# Nanobody substitutions at the interface with a ribonuclease 3 domain

The target was the DRBM domain of ribonuclease 3 from Oleidesulfovibrio alaskensis.

Target sequence: DAKSTLQELTQRLFKERPVYTLLGSSGPEHEKIFKVRLLLPDGRALETEGQSVKRAEQKAAGLALELLEG

Starting nanobody (VHH), numbered sequentially along the chain: QVQLVETGGGLVQPGGSLRLSCTASGFSVGDSAMYWVRQAPGKGLEWLSGISSRRGYTSYARSVKGRFTISRDNAKNTLYLQMNSLQPDDTAVYFCVKVEYLEGSDRGKEYWGQGTQVTVSS

Predicted complex (target, then binder):
């Protein structure tokens, strides 16, 4: 999955792992949207949203893989 | 106890420069991933620039690349944001943020300063 792939890539490139921070949630309980921030070992940060923390994190990891072109 | 105190904001004319300082206590800036964000009036948070933990890689948002420079001084335990060519759209409260890696997890916790106001106006 994208999170695992990103971790392997950043460990190889930078000897460090990405870090995910839960920024919060919004909306009614049955339609909650979770916002996360992904910090890459090269200093870049991405923010994404999803219907669960894990989905938001996977989306961020996918975007990060595109940024690293790797 | 982690604490971050931003200083160096103020009123500046368009085209001017400011250097923001973020003095840290309770951790070493040289060992931490840190970044600057800002919040303009009535707007959300905008990430501007980050510096990685030990290796010190830097990165910048497109809106500030070439104008802003992030750096740190480990002896003073201080993170800096040098801001050049300031424009009215740069008016905001600027925050420094430290990321703490949670043991046994790929998740982190963010610590924030109180922020410093930067106003760019004629």
């Amino acid at each position: 999955d994208a999170k695992s792939t990103l971790q392997e890539l950043t460990q190889r490139l930078f000897k460090e792992r990405p870090v995910y921070t839960l920024l919060g949630s919004s909306g009614p309980e049955h339609e909650k949207i979770f916002k996360v921030r992904l910090l890459l070992p090269d200093g870049r940060a991405l923010e994404t949203e999803g219907q669960s923390v894990k989905r938001a994190e996977q989306k961020a990891a996918g975007l990060a893989l595109e940024l690293l072109e790797g | 106890q982690v604490q971050l105190v931003e200083t160096g904001g103020g009123l500046v004319q368009p085209g001017g420069s400011l250097r923001l300082s973020c003095t840290a206590s309770g951790f070493s800036v040289g060992d931490s991933a840190m970044y600057w964000v800002r919040q303009a009036p009535g707007k959300g948070l905008e990430w501007l620039s980050g510096i990685s933990s030990r290796r010190g890689y830097t990165s910048y948002a497109r809106s500030v690349k070439g104008r802003f420079t992030i750096s740190r001084d480990n002896a003073k335990n201080t993170l800096y944001l040098q801001m050049n060519s300031l424009q009215p759209d740069d008016t905001a409260v600027y925050f420094c943020v430290k990321v703490e890696y949670l043991e046994g997890s790929d998740r982190g916790k963010e610590y924030w300063g109180q922020g410093t106001q930067v106003t760019v106006s004629s």

Every structure described here, and every gain, loss or lack of change, was estimated by computation and not measured.

## The CDR2 and CDR3 loops

Changing the nanobody's tyrosine 57 to arginine and arginine 107 to tryptophan was predicted to destabilize the complex relative to the starting design, which remained the baseline. Tyr57 in CDR2 had rested against target Phe14 and Asp42, while Arg107 in CDR3 formed a salt bridge with target Glu57. The mutant could not be placed reliably, and either substitution could have been responsible.

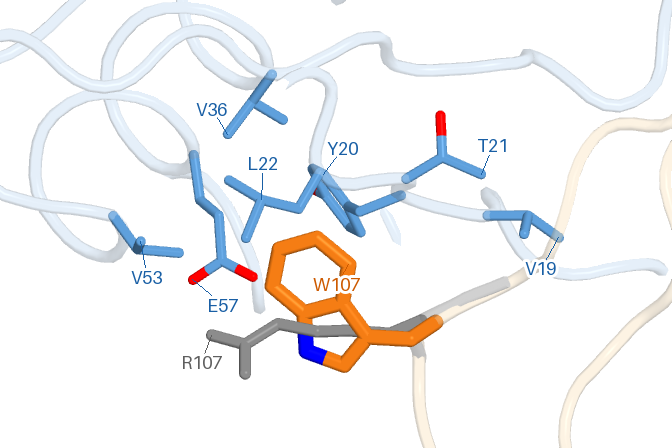
Arginine 107 to tryptophan, with the old side chain in gray, the new one in orange and target residues, including Tyr20, Val53 and Glu57, in blue. These views use one predicted model apiece and draw its polar contacts as dashes; the text goes by what most predictions agree on, which may be fewer bonds.

The predicted effect of serine 105 to arginine, in CDR3, was negative. Ser105 had only grazed target Arg17, and no dependable binding mode emerged for the mutant. Bringing a long, positive side chain toward another arginine may have caused repulsion.

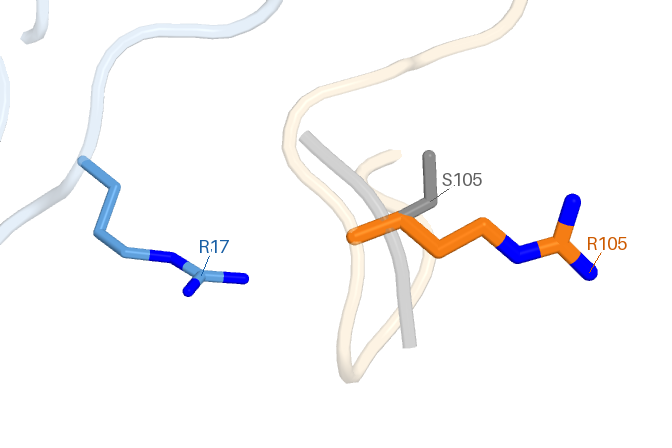
Serine 105 to arginine, beside target Arg17.

A CDR2 mutant combining serine 53 to aspartate with arginine 55 to tryptophan was predicted to be damaging. Ser53 had hydrogen-bonded to target Glu16, and Arg55 had brushed target Phe14, Lys15 and Glu16. The mutant's placement was uncertain. Aspartate might have repelled Glu16, but its effect could not be separated from that of the bulky tryptophan.

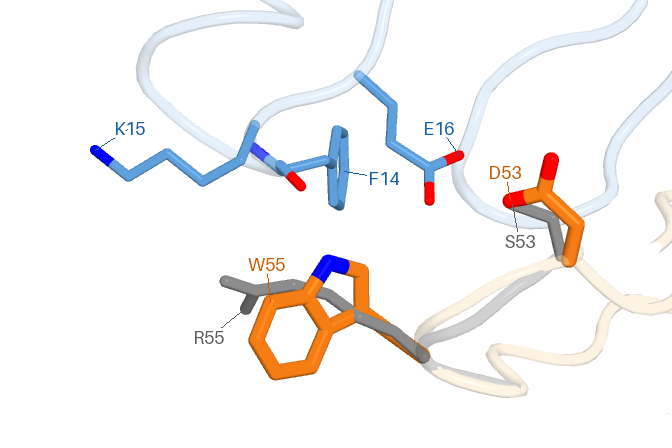
Serine 53 to aspartate and arginine 55 to tryptophan, overlaid on the earlier design's pose, with target Phe14, Lys15 and Glu16.

Tyrosine 101 to valine, in CDR3, was predicted to stabilize the complex, and this mutant became the baseline. Tyrosine had lain against target Arg17 and Val19, whereas valine kept only Val19, suggesting that a compact hydrophobic group sufficed on this strand. Nearby, binder Asp106 lost its unfavorable proximity to target Glu57, although binder Arg107 came close to the similarly charged target Lys3.

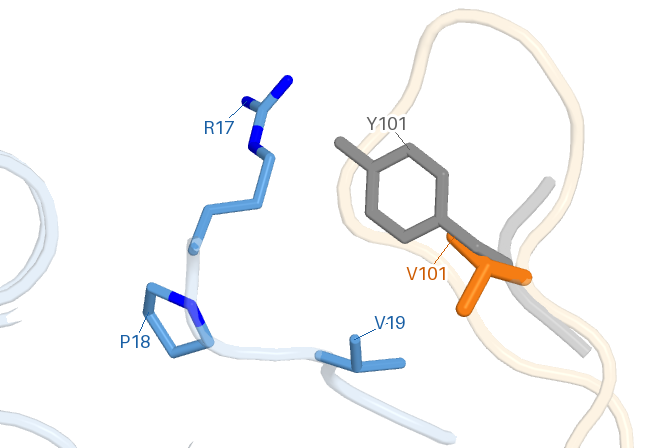
Tyrosine 101 to valine, with target Arg17, Pro18 and Val19.

## Around the CDR1 and CDR2 face

Glycine 50 to serine, in CDR2, had a strongly negative predicted effect. Glycine had scarcely reached target Gly43, while serine pressed against it and hydrogen-bonded to its backbone. Binder Ser52 and Ser53 also gained hydrogen bonds, but binder Trp47 lost its packing with target Arg44, as did binder Val99 with target Leu39. The new polar contacts apparently did not repay the lost packing.

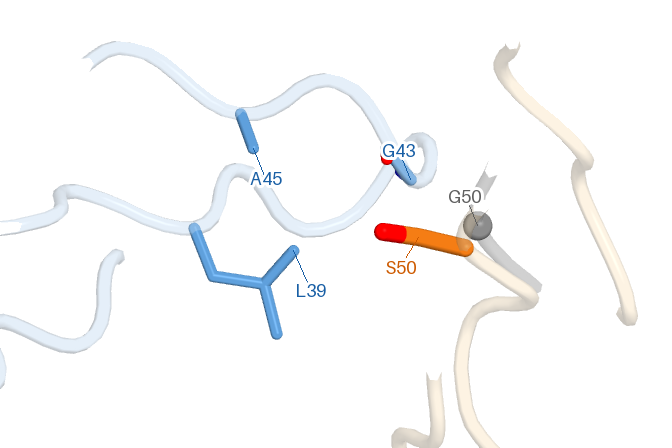
Glycine 50 to serine, with target Leu39, Gly43 and Ala45.

Together, tyrosine 35 to histidine and aspartate 106 to tryptophan were predicted to be severely damaging. Tyr35 in CDR1 had leaned on target Arg37 and hydrogen-bonded to it. Asp106 in CDR3 had made a salt bridge with target Lys3, plus packing and a backbone hydrogen bond with target Tyr20. The mutant gave no trustworthy complex, and neither substitution could be blamed individually.

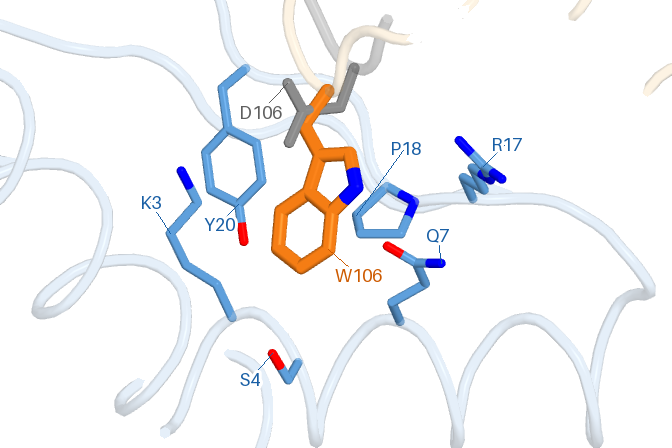
Aspartate 106 to tryptophan, among target residues including Lys3, Gln7 and Tyr20.

Arginine 55 to methionine was predicted to be tolerated, with essentially no change, and was not carried forward. The CDR2 arginine had made only glancing contact with target Phe14 and Lys15, and methionine found no consistent partner. This position seemed to contribute little.

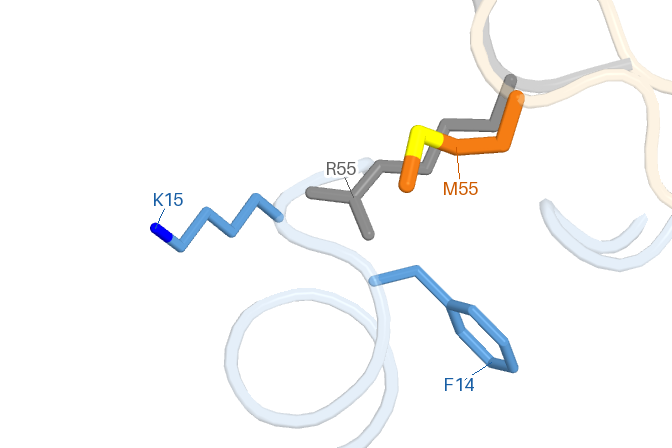
Arginine 55 to methionine, near target Phe14 and Lys15.

For alanine 33 to leucine in CDR1, paired with arginine 54 to histidine in CDR2, the predicted effect was negative. Leucine settled against target Leu39, which alanine had hardly reached, but histidine gave up the arginine's salt bridge with target Glu16. That loss may have outweighed the packing and hydrogen bonds gained here and elsewhere, although the substitutions were not tested separately.

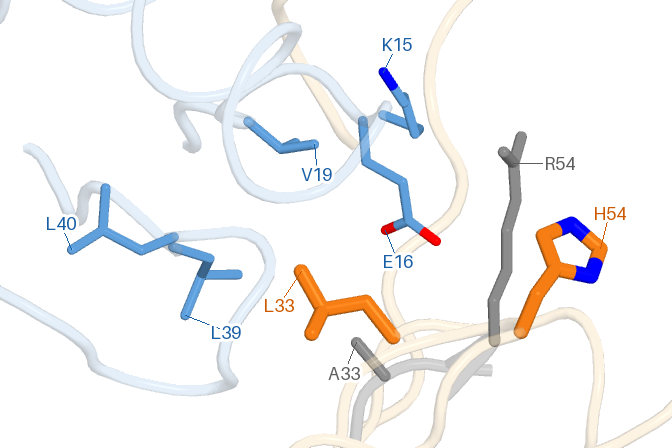
Alanine 33 to leucine and arginine 54 to histidine, with target residues including Glu16, Val19 and Leu39.

Tyrosine 35 to tryptophan was predicted to destabilize the complex greatly. Tyrosine had fitted against target Arg37 and hydrogen-bonded to it, whereas the mutant had no well-defined position on the target. The larger, fused ring was probably too bulky for this site.

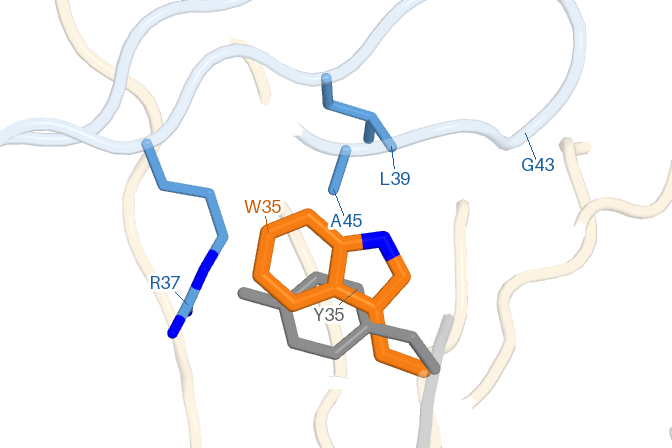
Tyrosine 35 to tryptophan, overlaid on the earlier design's pose, with target Arg37, Leu39, Gly43 and Ala45.

The combination of serine 53 to glycine and tyrosine 57 to histidine had a roughly neutral predicted effect, so the baseline was kept. Glycine lost the serine's faint contact with target Glu16. Histidine still lay against target Asp42 but no longer against Phe14, suggesting that the Phe14 contact was dispensable in this combination.

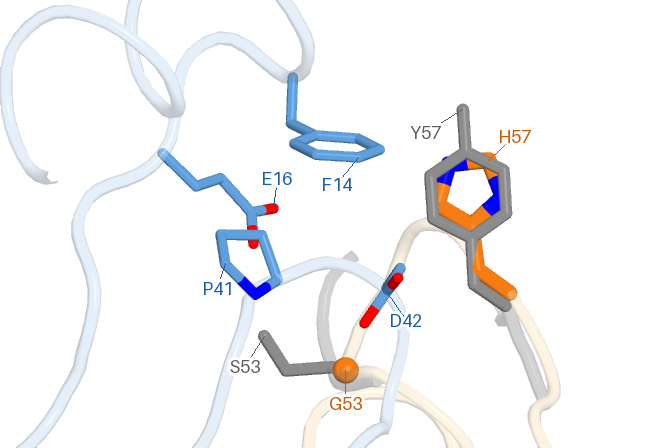
Serine 53 to glycine and tyrosine 57 to histidine, with target Phe14, Glu16, Pro41 and Asp42.

The combination of serine 53 to glycine and serine 59 to glutamate was predicted to be advantageous, and both substitutions entered the baseline. Gly53 again had no lasting target contact. Ser59 had sat against target Gly43 and Arg44, and glutamate kept those contacts while adding a salbridge-forming charge opposite Arg44 and packing against Asp42. The resulting salt bridge plausibly outweighed repulsion from Asp42, though this mutant alone could not assign the credit.

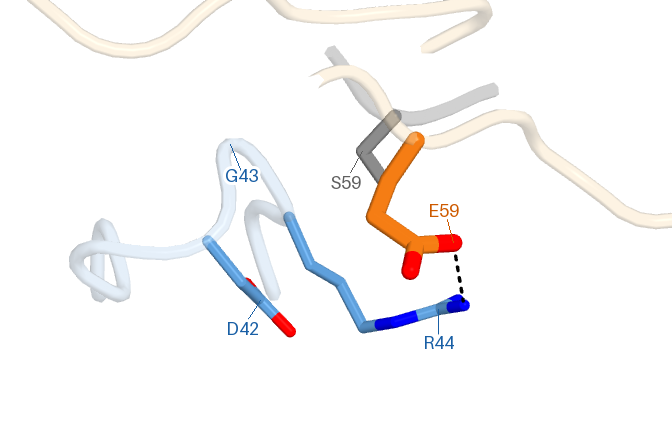
Serine 59 to glutamate, with target Asp42, Gly43 and Arg44.

## CDR3 along the target strand

Aspartate 106 to glycine was predicted to destabilize the complex. The backbone hydrogen bond with target Tyr20 survived, but packing against that residue disappeared. In this baseline Asp106 no longer showed a salt bridge with target Lys3, so lost packing or a more flexible loop was the likelier explanation.

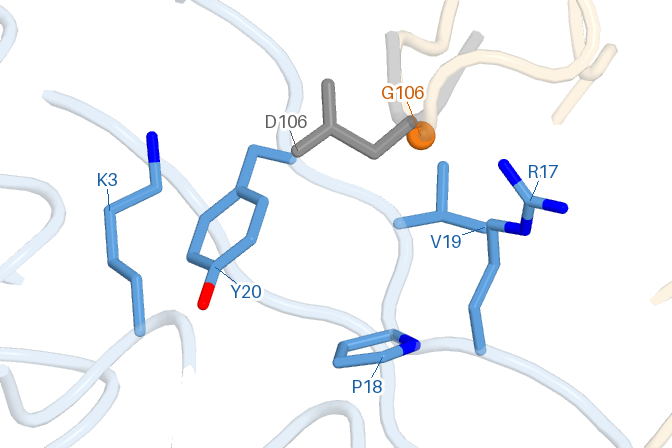
Aspartate 106 to glycine, with target residues including Lys3, Val19 and Tyr20.

The predicted effect of glycine 108 to alanine was strongly negative. Gly108 had hydrogen-bonded to target Tyr20, backbone to backbone, and the mutant could not be modelled convincingly on the target. Such a close approach may have left no room for even a methyl group, or required a backbone shape that favors glycine.

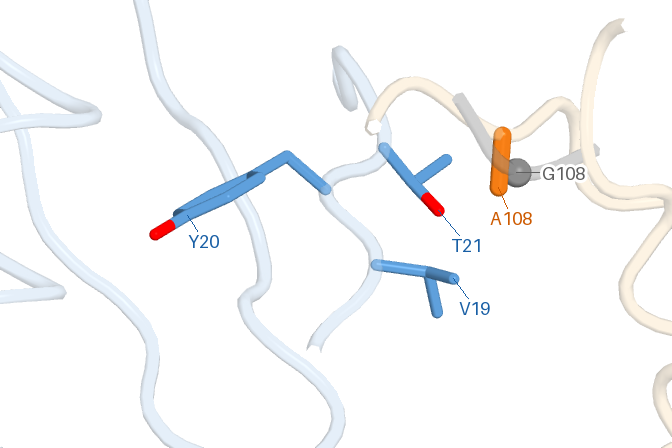
Glycine 108 to alanine, alongside target Val19, Tyr20 and Thr21.

Changing glutamate 110 to isoleucine was predicted to be highly damaging. Glutamate had rested on target Thr21 and formed a salt bridge with target Arg37. No reliable arrangement was found for the mutant, presumably because a branched hydrocarbon could not replace that charge pairing.

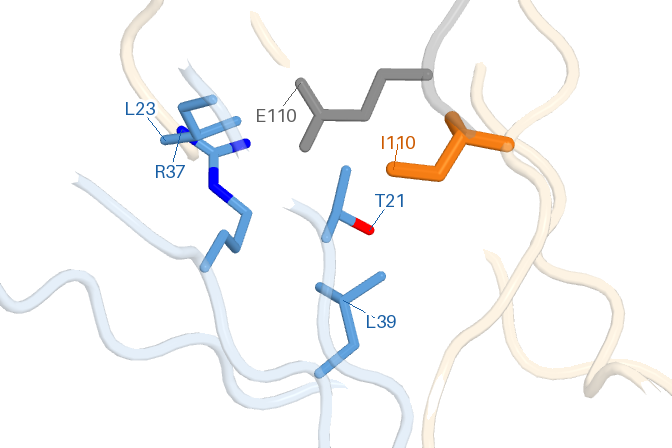
Glutamate 110 to isoleucine, with target Thr21, Leu23, Arg37 and Leu39.

## Packing and charge across the CDRs

Tyrosine 35 to phenylalanine had a positive predicted effect and joined the baseline. The ring stayed against target Arg37 without the hydroxyl's hydrogen bond, and a salt bridge between binder Arg55 and target Glu16 was also lost. These contacts did not explain the gain. Possibly, burying the hydroxyl had cost more than its hydrogen bond returned.

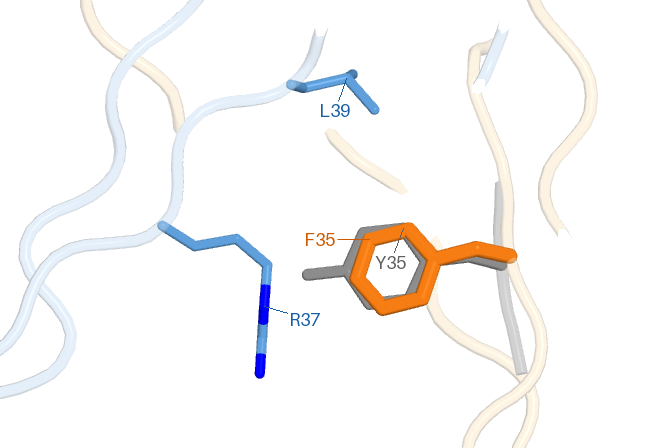
Tyrosine 35 to phenylalanine, with target Arg37 and Leu39.

Reverting glutamate 59 to serine was predicted to destabilize the complex. Serine still lay against target Arg44 and hydrogen-bonded to the backbone of target Asp42, but the salt bridge with Arg44 was gone. Because binder Gly53 remained, this mutant isolated the glutamate's contribution and supported the value of that charge pair.

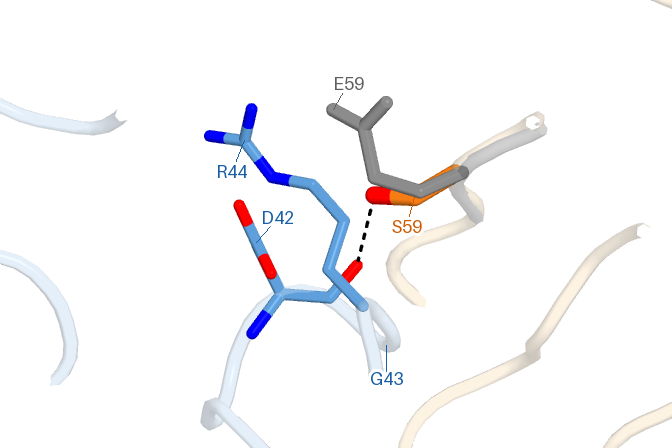
Glutamate 59 to serine, with target Asp42, Gly43 and Arg44.

A CDR3 mutant carrying aspartate 106 to serine and arginine 107 to lysine was predicted to be damaging. Lysine, like arginine, paired with target Glu57 while sitting near target Lys3. Serine kept the backbone hydrogen bond with target Tyr20 but lost the packing, as glycine had. That parallel suggested a cost at position 106, without ruling out one from the lysine.

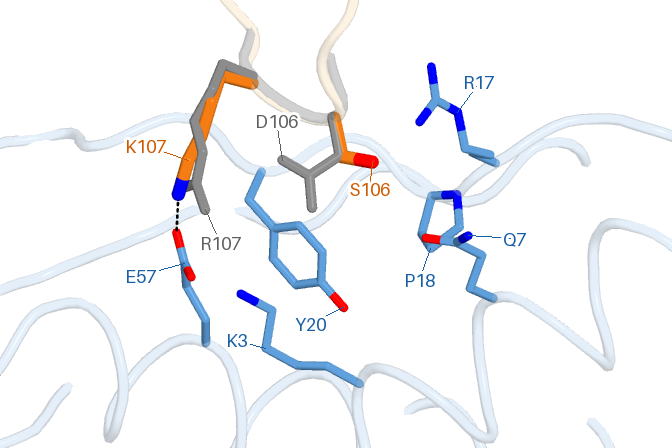
Aspartate 106 to serine and arginine 107 to lysine, with target residues including Lys3, Tyr20 and Glu57.

Valine 99 to isoleucine, in CDR3, was predicted to destabilize the complex severely. Valine had nestled against target Leu39, and the mutant's binding mode was unresolved. Since isoleucine adds only a methylene group to a similarly branched side chain, the site was probably already tightly filled.

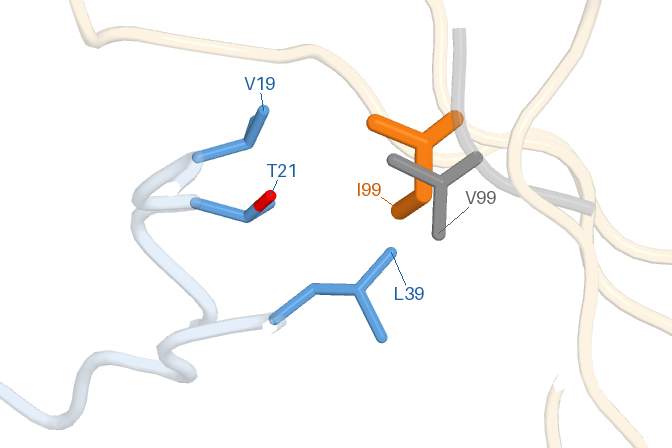
Valine 99 to isoleucine, with target Val19, Thr21 and Leu39.

For glycine 50 to leucine with glycine 108 to arginine, the predicted effect was strongly negative. Gly50 had skimmed target Gly43, while the Gly108 backbone hydrogen-bonded to target Tyr20 and Thr21. No credible complex emerged. Both positions had already fared poorly with small side chains, so crowding at either was plausible.

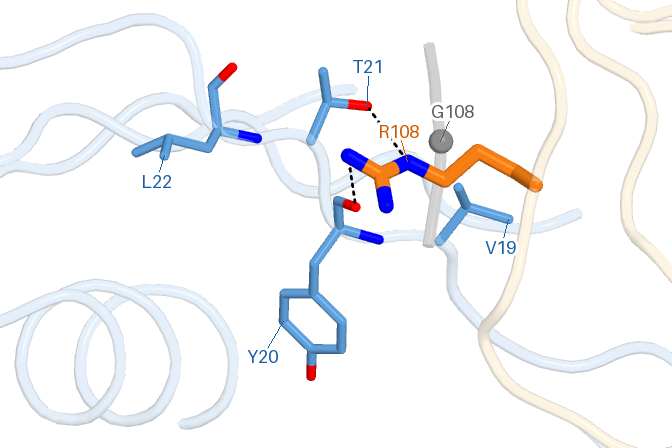
Glycine 108 to arginine, with target Val19, Tyr20, Thr21 and Leu22.

## The whole interface

The best design carried tyrosine 35 to phenylalanine, serine 53 to glycine, serine 59 to glutamate and tyrosine 101 to valine. It was predicted to form a far more favorable complex than the starting nanobody, with a confidently modelled interface.

Final sequence: QVQLVETGGGLVQPGGSLRLSCTASGFSVGDSAMFWVRQAPGKGLEWLSGISGRRGYTEYARSVKGRFTISRDNAKNTLYLQMNSLQPDDTAVYFCVKVEVLEGSDRGKEYWGQGTQVTVSS

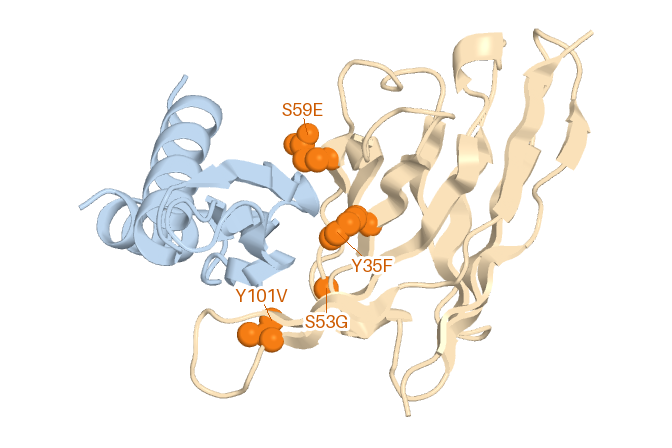
The final complex, with the target in pale blue, the binder in pale orange and side chains that differ from the start as orange spheres.

The predictions favored a CDR3 whose backbone paired with target Tyr20, using glycine at binder position 108 and aspartate at 106 for added packing. They also favored complementary charges, with binder Glu110 facing target Arg37 and binder Glu59 facing target Arg44. Binder Arg107 paired with target Glu57, though it was never changed alone.

The preferred hydrophobic groups on the binder were modest in size: Phe35 against target Arg37, Val99 against target Leu39 and Val101 against target Val19. Framework Trp47 covered target Arg44 and Ala45, and binder Tyr57 covered target Phe14 and Asp42.

The predictions argued against adding side chains at binder positions 50 and 108, enlarging 35 or 99, and removing the acidic side chains at 59, 106 or 110. Extra contacts were not favored where they came at the expense of established packing or a salt bridge.